# Nanobody mutations at the gelation factor CH domain interface

The target is the calponin-homology (CH) domain of gelation factor from Dictyostelium discoideum.

Target sequence: NSPKAALLEWVRKQVAPYKVVVNNFTDSWCDGRVLSALTDSLKPGVREMSTLTGDAVQDIDRSMDIALEEYEIPKIMDANDMNSLPDELSVITYVSYFRDYAL

Starting nanobody, numbered sequentially along the chain: EVQLVESGGGLVQPGRSLTLSCAASGFSVIFVLMGWYRQAPGKQRELVAAIRLGKTKYADSVKGRFTISRDNAKNSIYLQMNSLRPEDTALYYCAIIFGVWDLISSADDAEYWGQGTQVTVSS

All structures and binding changes come from a computational model that evaluates predicted interfaces, and none is measured.

## Central CDR3 and CDR2

The first mutant carries L103R in binder CDR3, where the leucine has no stable contact with the target. Predicted binding stays about where it was, and the starting design remains the parent. The arginine finds no lasting partner either, which probably explains the indifference.

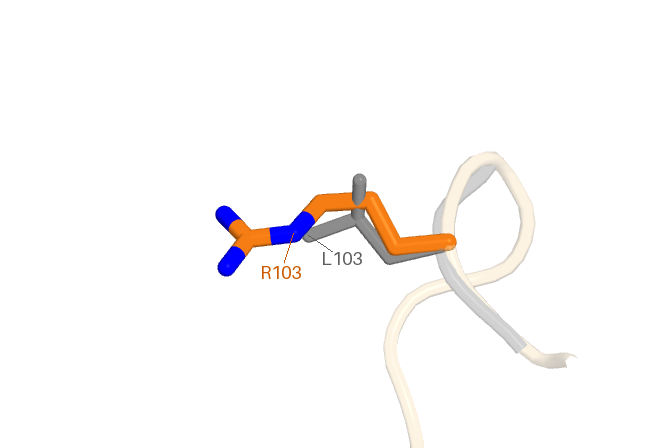
Binder L103R, with the old side chain gray and the new one orange; target residues, blue in these close-ups, are too distant to appear here. Each close-up shows one of several predicted models, with close polar atoms joined by dashes; a bond that most other predictions lack is treated as absent in the text.

G99W and V100Y enlarge two CDR3 residues: G99 grazes target R99, while V100 rests against target R99 and L103. Modelling suggests poorer binding, and the pair is dropped. Y100 keeps the valine's partners and W99 only brushes target A6 and R99, while binder F98 loses its contact with target K4 and its backbone hydrogen bond to target R99. The added bulk may displace the loop.

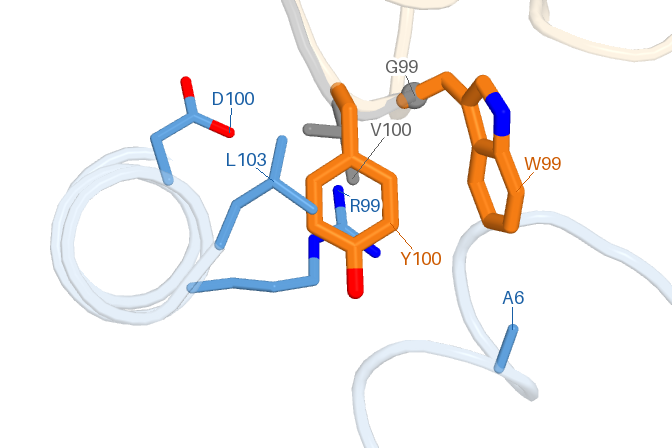
G99W and V100Y with target A6, R99, D100 and L103.

The next mutant combines R52K and F98L. In CDR2, R52 lies against target Y97 and forms a salt bridge with target D100; in CDR3, F98 contacts target P3, K4, L89 and I92. The predicted effect on binding is positive, and this mutant becomes the parent. K52 preserves both interactions, and L98 keeps the backbone bond to target R99 and every partner except target L89. With no contact gained, the cause is unclear, and neither mutation can be credited alone.

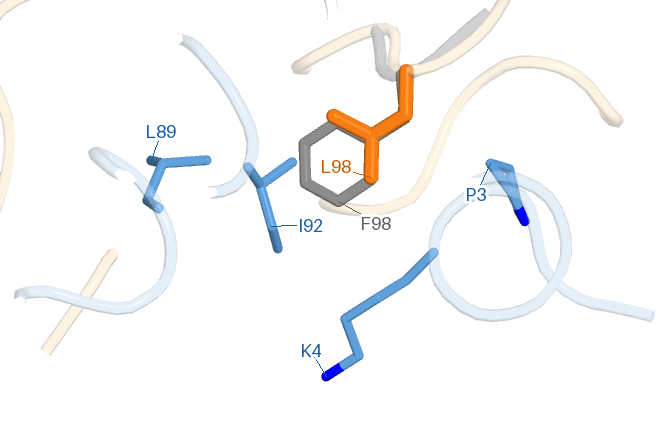
F98L with target P3, K4, L89 and I92.

V100N replaces the valine against target R99 and L103, and A110G removes a methyl group close to target P3. In this mutant, modelled recognition is far poorer. N100 hydrogen-bonds to target D100 and still meets target L103, but leaves target R99. The new bond may not repay the cost of burying an amide, and glycine may also loosen the loop.

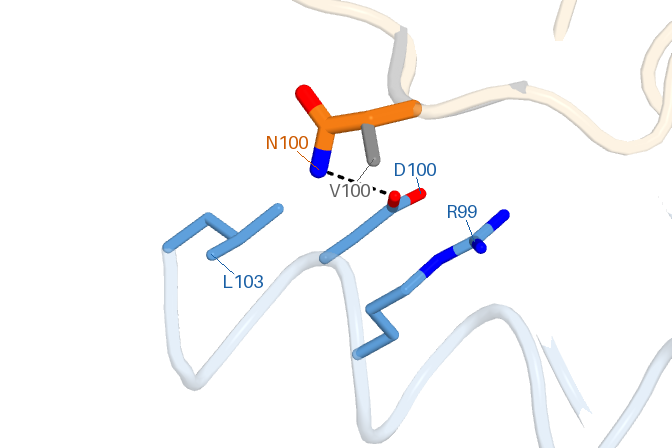
V100N with target R99, D100 and L103.

G99E puts an acid where the binder's glycine skims target R99. Per the model, binding falls far below the parent's. Despite the opposite charges, E99 makes only marginal contact with that arginine and no salt bridge. The loop may depend on glycine's small size or backbone freedom.

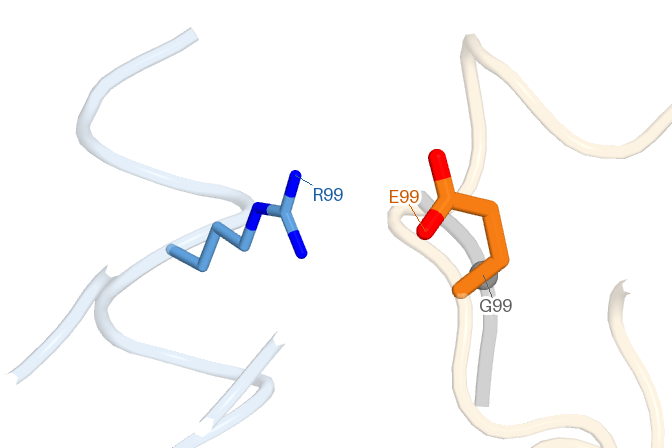
G99E with target R99.

## CDR1 at target P74, I76 and Y97

F31R replaces a CDR1 ring that lies against target P74, I76 and Y97, at a position with a backbone hydrogen bond to that tyrosine. Predicted binding gets much worse. R31 retains the bond but packs only against target I76, while binder L53 picks up target P74. A flexible, charged chain probably covers this nonpolar patch poorly.

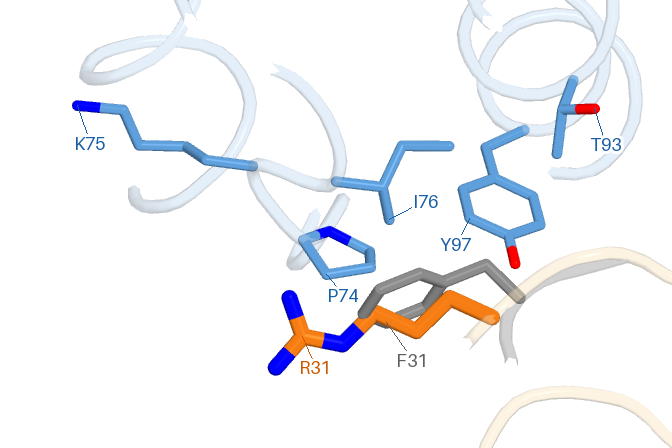
F31R with target P74, K75, I76, T93 and Y97.

F31V shrinks the same residue, and W101H changes a CDR3 tryptophan that lightly touches target D100. The calculation suggests much poorer binding. No reliable bound arrangement emerges, so new contacts cannot be assigned. Losing the F31 ring is a plausible cause, given F31R, but W101H may contribute.

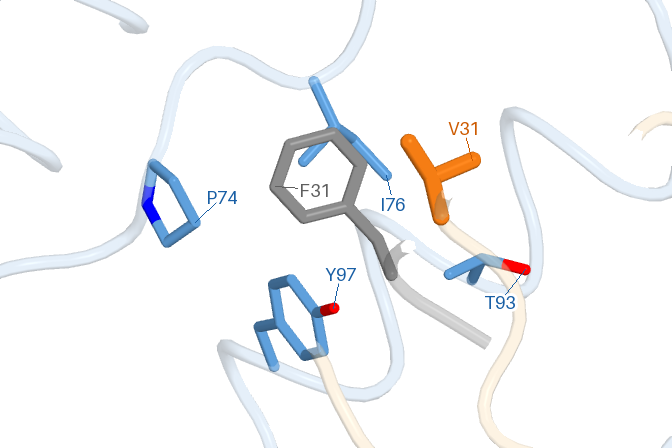
F31V with target P74, I76, T93 and Y97.

## Binder residues facing the target helices

E111W replaces a CDR3 glutamate that hydrogen-bonds to the backbone of target K4. The computed effect on binding is positive, and the mutation joins the parent. W111 lies against target K4, L89 and I92, and the indole probably buries more nonpolar surface than glutamate can. Elsewhere, binder L98 reaches target L7 and binder W101 gains a backbone hydrogen bond to target D100. Binder I96 leaves target L89, and L98 loses its backbone bond to target R99.

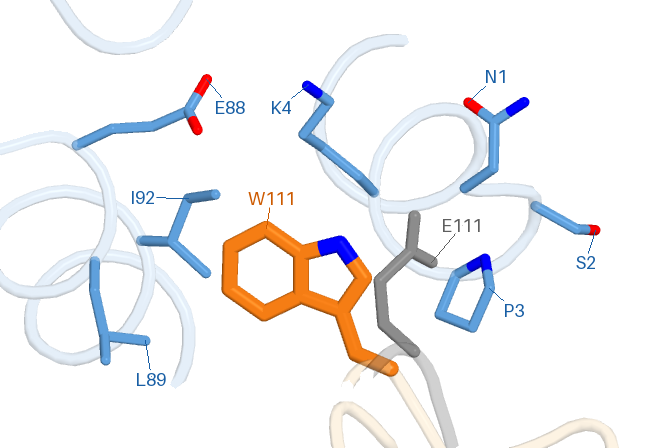
E111W with target residues including P3, K4, E88, L89 and I92.

L53Q and L98F replace two binder leucines, the first against target Y97 and the second among target P3, K4, L7 and I92. In this mutant, predicted recognition is far poorer. The model cannot place the binder with confidence. Phenylalanine might crowd binder W111, which shares its target partners, or glutamine might suit the tyrosine ring less well.

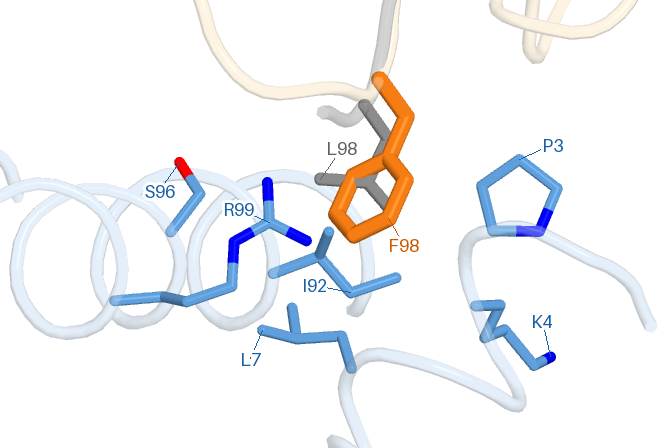
L98F with target P3, K4, L7, I92, S96 and R99.

V32Y enlarges a CDR1 valine that just reaches target T93. Relative to the parent, modelled binding moves sharply downward. Y32 meets target L89 and T93 and hydrogen-bonds to target S90, and binder Y112 also reaches target L89, but binder L98 loses target L7. The ring may gain its contacts by disturbing how the whole binder sits.

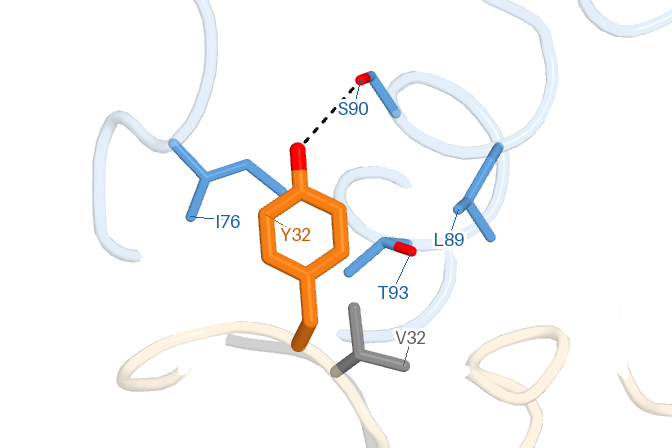
V32Y with target I76, L89, S90 and T93.

## Around target Y97, R99 and D100

L53N and V100E put polar groups in place of the leucine on target Y97 and the valine on target R99 and L103. Here, expected binding gets much worse. N53 hardly reaches the tyrosine, and E100 keeps target L103 but sits near the like charge of target D100. Binder K52 gains a hydrogen bond to target S96, and the contact shifts at binder I96, L98 and W101 that accompanied E111W reverse. Lost packing and charge repulsion are both plausible costs.

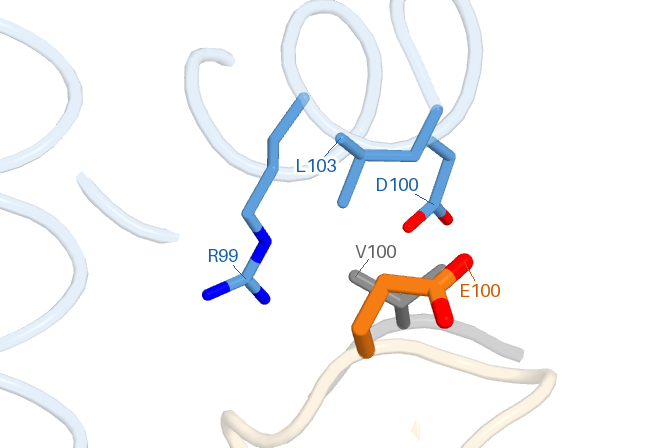
V100E with target R99, D100 and L103.

G99N adds a neutral side chain where the binder's glycine grazes target R99 and D100. Modelling points to poorer binding. N99 touches the same residues just as lightly, so contacts do not explain the loss, although it fits a conformational preference for glycine.

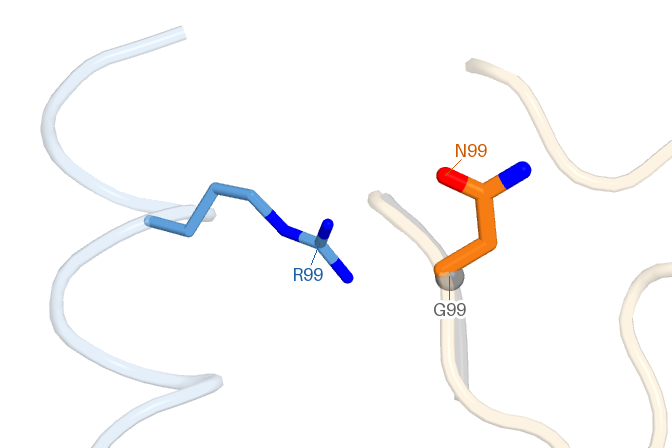
G99N with target R99.

K52R restores arginine where lysine engages target Y97 and D100, and L103R again replaces the binder leucine that lacks a stable partner. The predicted effect is positive, and both mutations are carried forward. R52 keeps the packing and salt bridge, while binder R103 only brushes target L103. The flat guanidinium of R52 may fit better between ring and carboxylate. L103R alone was neutral, but in an earlier parent, so the credit remains uncertain.

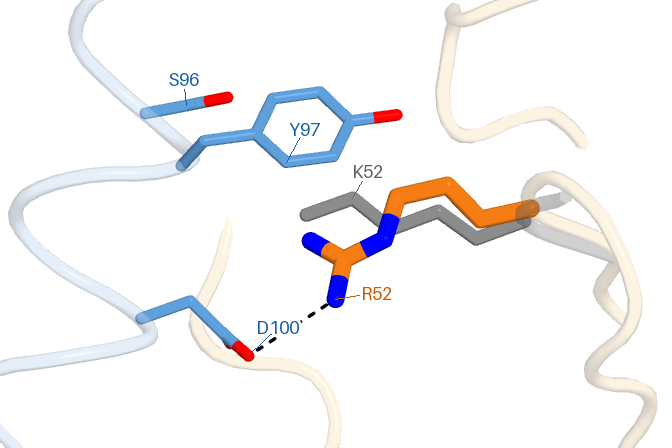
K52R with target S96, Y97 and D100.

R52S shortens that partner of target Y97 and D100, and D108N neutralizes a CDR3 residue at the fringe of target P3. In this mutant, computed recognition is far poorer. N108 remains peripheral, whereas S52 holds no lasting contact. Binder L53 also loses target Y97, and binder W101 loses its bond to target D100. These losses suggest that R52S is the larger cost, though it is not tested alone.

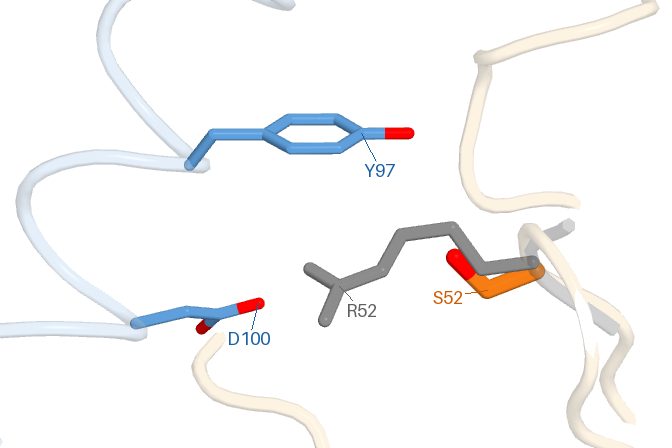
R52S with target Y97 and D100.

## CDR3 at the target's N-terminal helix

L98V shortens the leucine contacting target P3, K4, L7 and I92, and D109Y replaces an aspartate that skims target P3. Per the model, binding drops steeply. V98 reaches only target P3 and I92, and Y109 stays marginal. Binder I96 regains target L89, but binder F31 stops packing against target Y97. Valine may be too short for this site, although the two mutations are not separated.

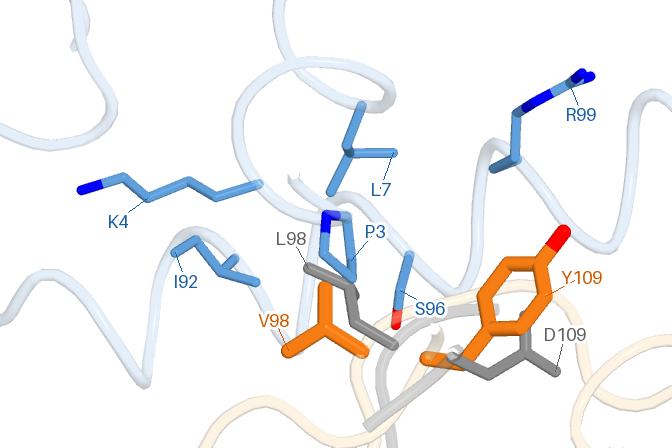
L98V and D109Y with target P3, K4, L7, I92, S96 and R99.

W111E returns glutamate to the position covering target K4, L89 and I92. Predicted binding gets worse. E111 contacts target P3 and recovers the hydrogen bond to the target K4 backbone. Binder I96 regains target L89 and binder L98 its bond to target R99, but L98 loses target L7 and binder V100 loses target L103. The reversal supports the inference that the indole's packing outweighs these hydrogen bonds.

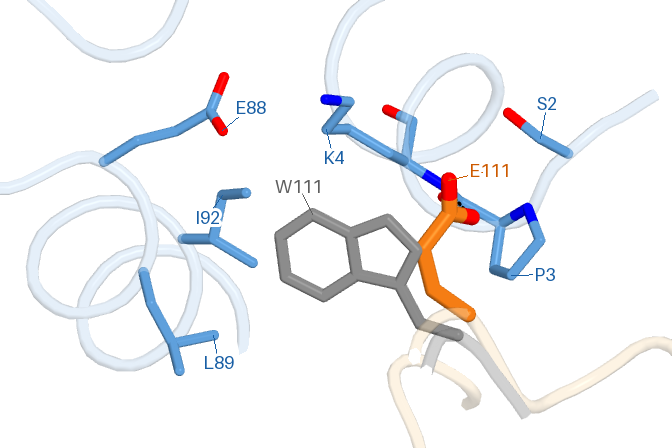
W111E with target S2, P3, K4, E88, L89 and I92.

## The three loops along the target's C-terminal helix

L53T and G99E alter the leucine on target Y97 and the glycine beside target R99 and D100. The calculation suggests poorer binding. T53 has no stable partner, E99 merely grazes target R99, and binder F31 no longer packs against target Y97. Reduced coverage of the tyrosine and a less flexible CDR3 may both contribute.

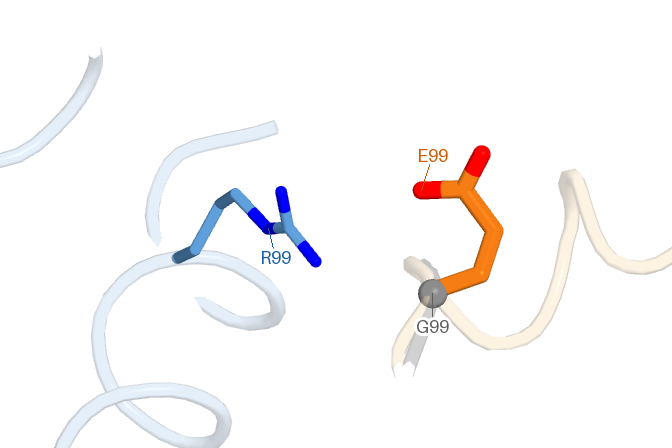
G99E with target R99.

V32Y is tested again in the current parent, where the valine still lightly touches target T93. Its predicted effect is strongly negative. This time no dependable binding geometry is found, consistent with too little room for a large ring.

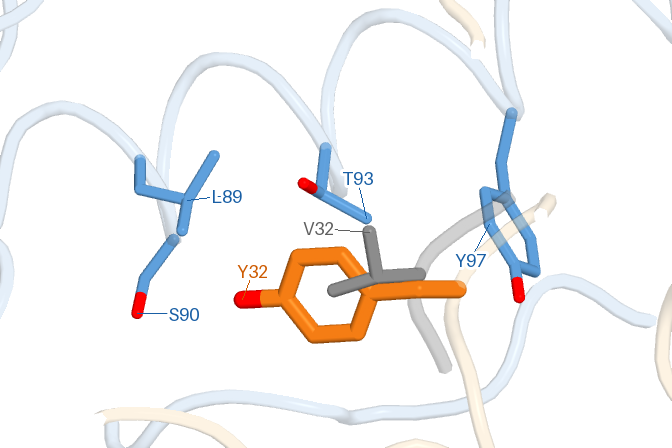
V32Y with target L89, S90, T93 and Y97.

V100R and W101R replace the valine against target R99 and L103 and the tryptophan whose backbone bonds to target D100. In this mutant, modelled recognition is far poorer. R100 retains only target L103, and R101 makes no stable contact. Two long, positive side chains probably fit poorly near target R99.

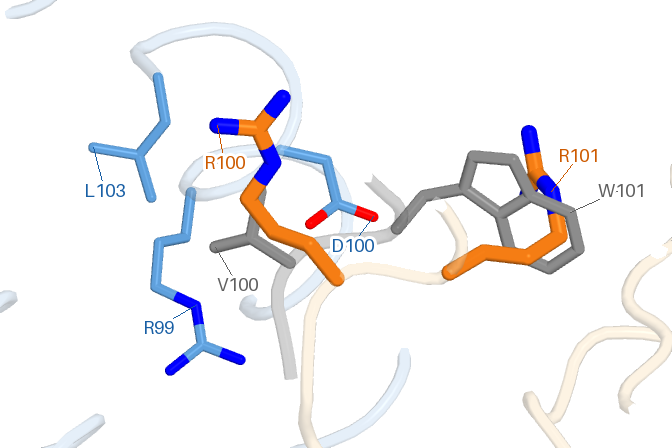
V100R and W101R with target R99, D100 and L103.

## The whole interface

The best design carries F98L, L103R and E111W, with binder position 52 back at its original arginine. It is predicted to bind far better than the starting nanobody, and its interface is modelled with confidence.

Final sequence: EVQLVESGGGLVQPGRSLTLSCAASGFSVIFVLMGWYRQAPGKQRELVAAIRLGKTKYADSVKGRFTISRDNAKNSIYLQMNSLRPEDTALYYCAIILGVWDRISSADDAWYWGQGTQVTVSS

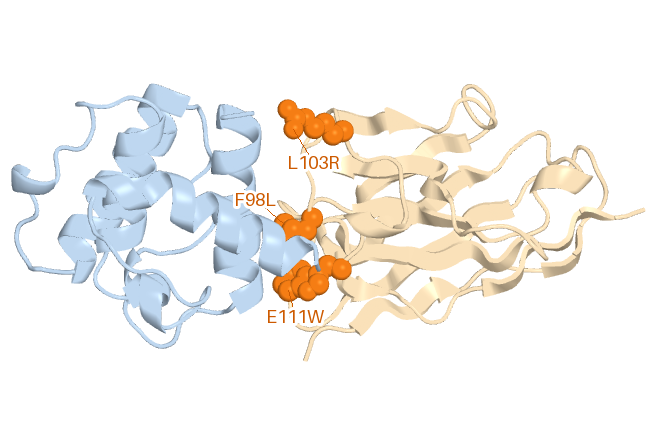
The final complex, with the target pale blue, the binder pale orange and side chains that differ from the start as orange spheres.

The predictions favor a largely nonpolar interface. In CDR3, leucine at 98 and tryptophan at 111 together cover target P3, K4, L7, L89 and I92, and the unmutated CDR1 residue F27 also meets target L89. Binder position 31 favors an aromatic ring against target P74, I76 and Y97, with leucine at binder position 53 sharing that tyrosine. Binder position 52 favors a long, positive side chain that packs against target Y97 and pairs with target D100, which also bonds to the backbone of binder W101. A compact hydrophobic residue appears to suit binder position 100, against target R99 and L103. The evidence for binder positions 52, 53, 98 and 100 comes only from paired mutations.

The predictions disfavor replacing binder G99, placing a large ring at binder position 32, shortening binder residues 31, 52 or 98, and putting polar or charged groups on the nonpolar contacts. Extra hydrogen bonds or a nearby opposite charge do not by themselves improve predicted binding to this target.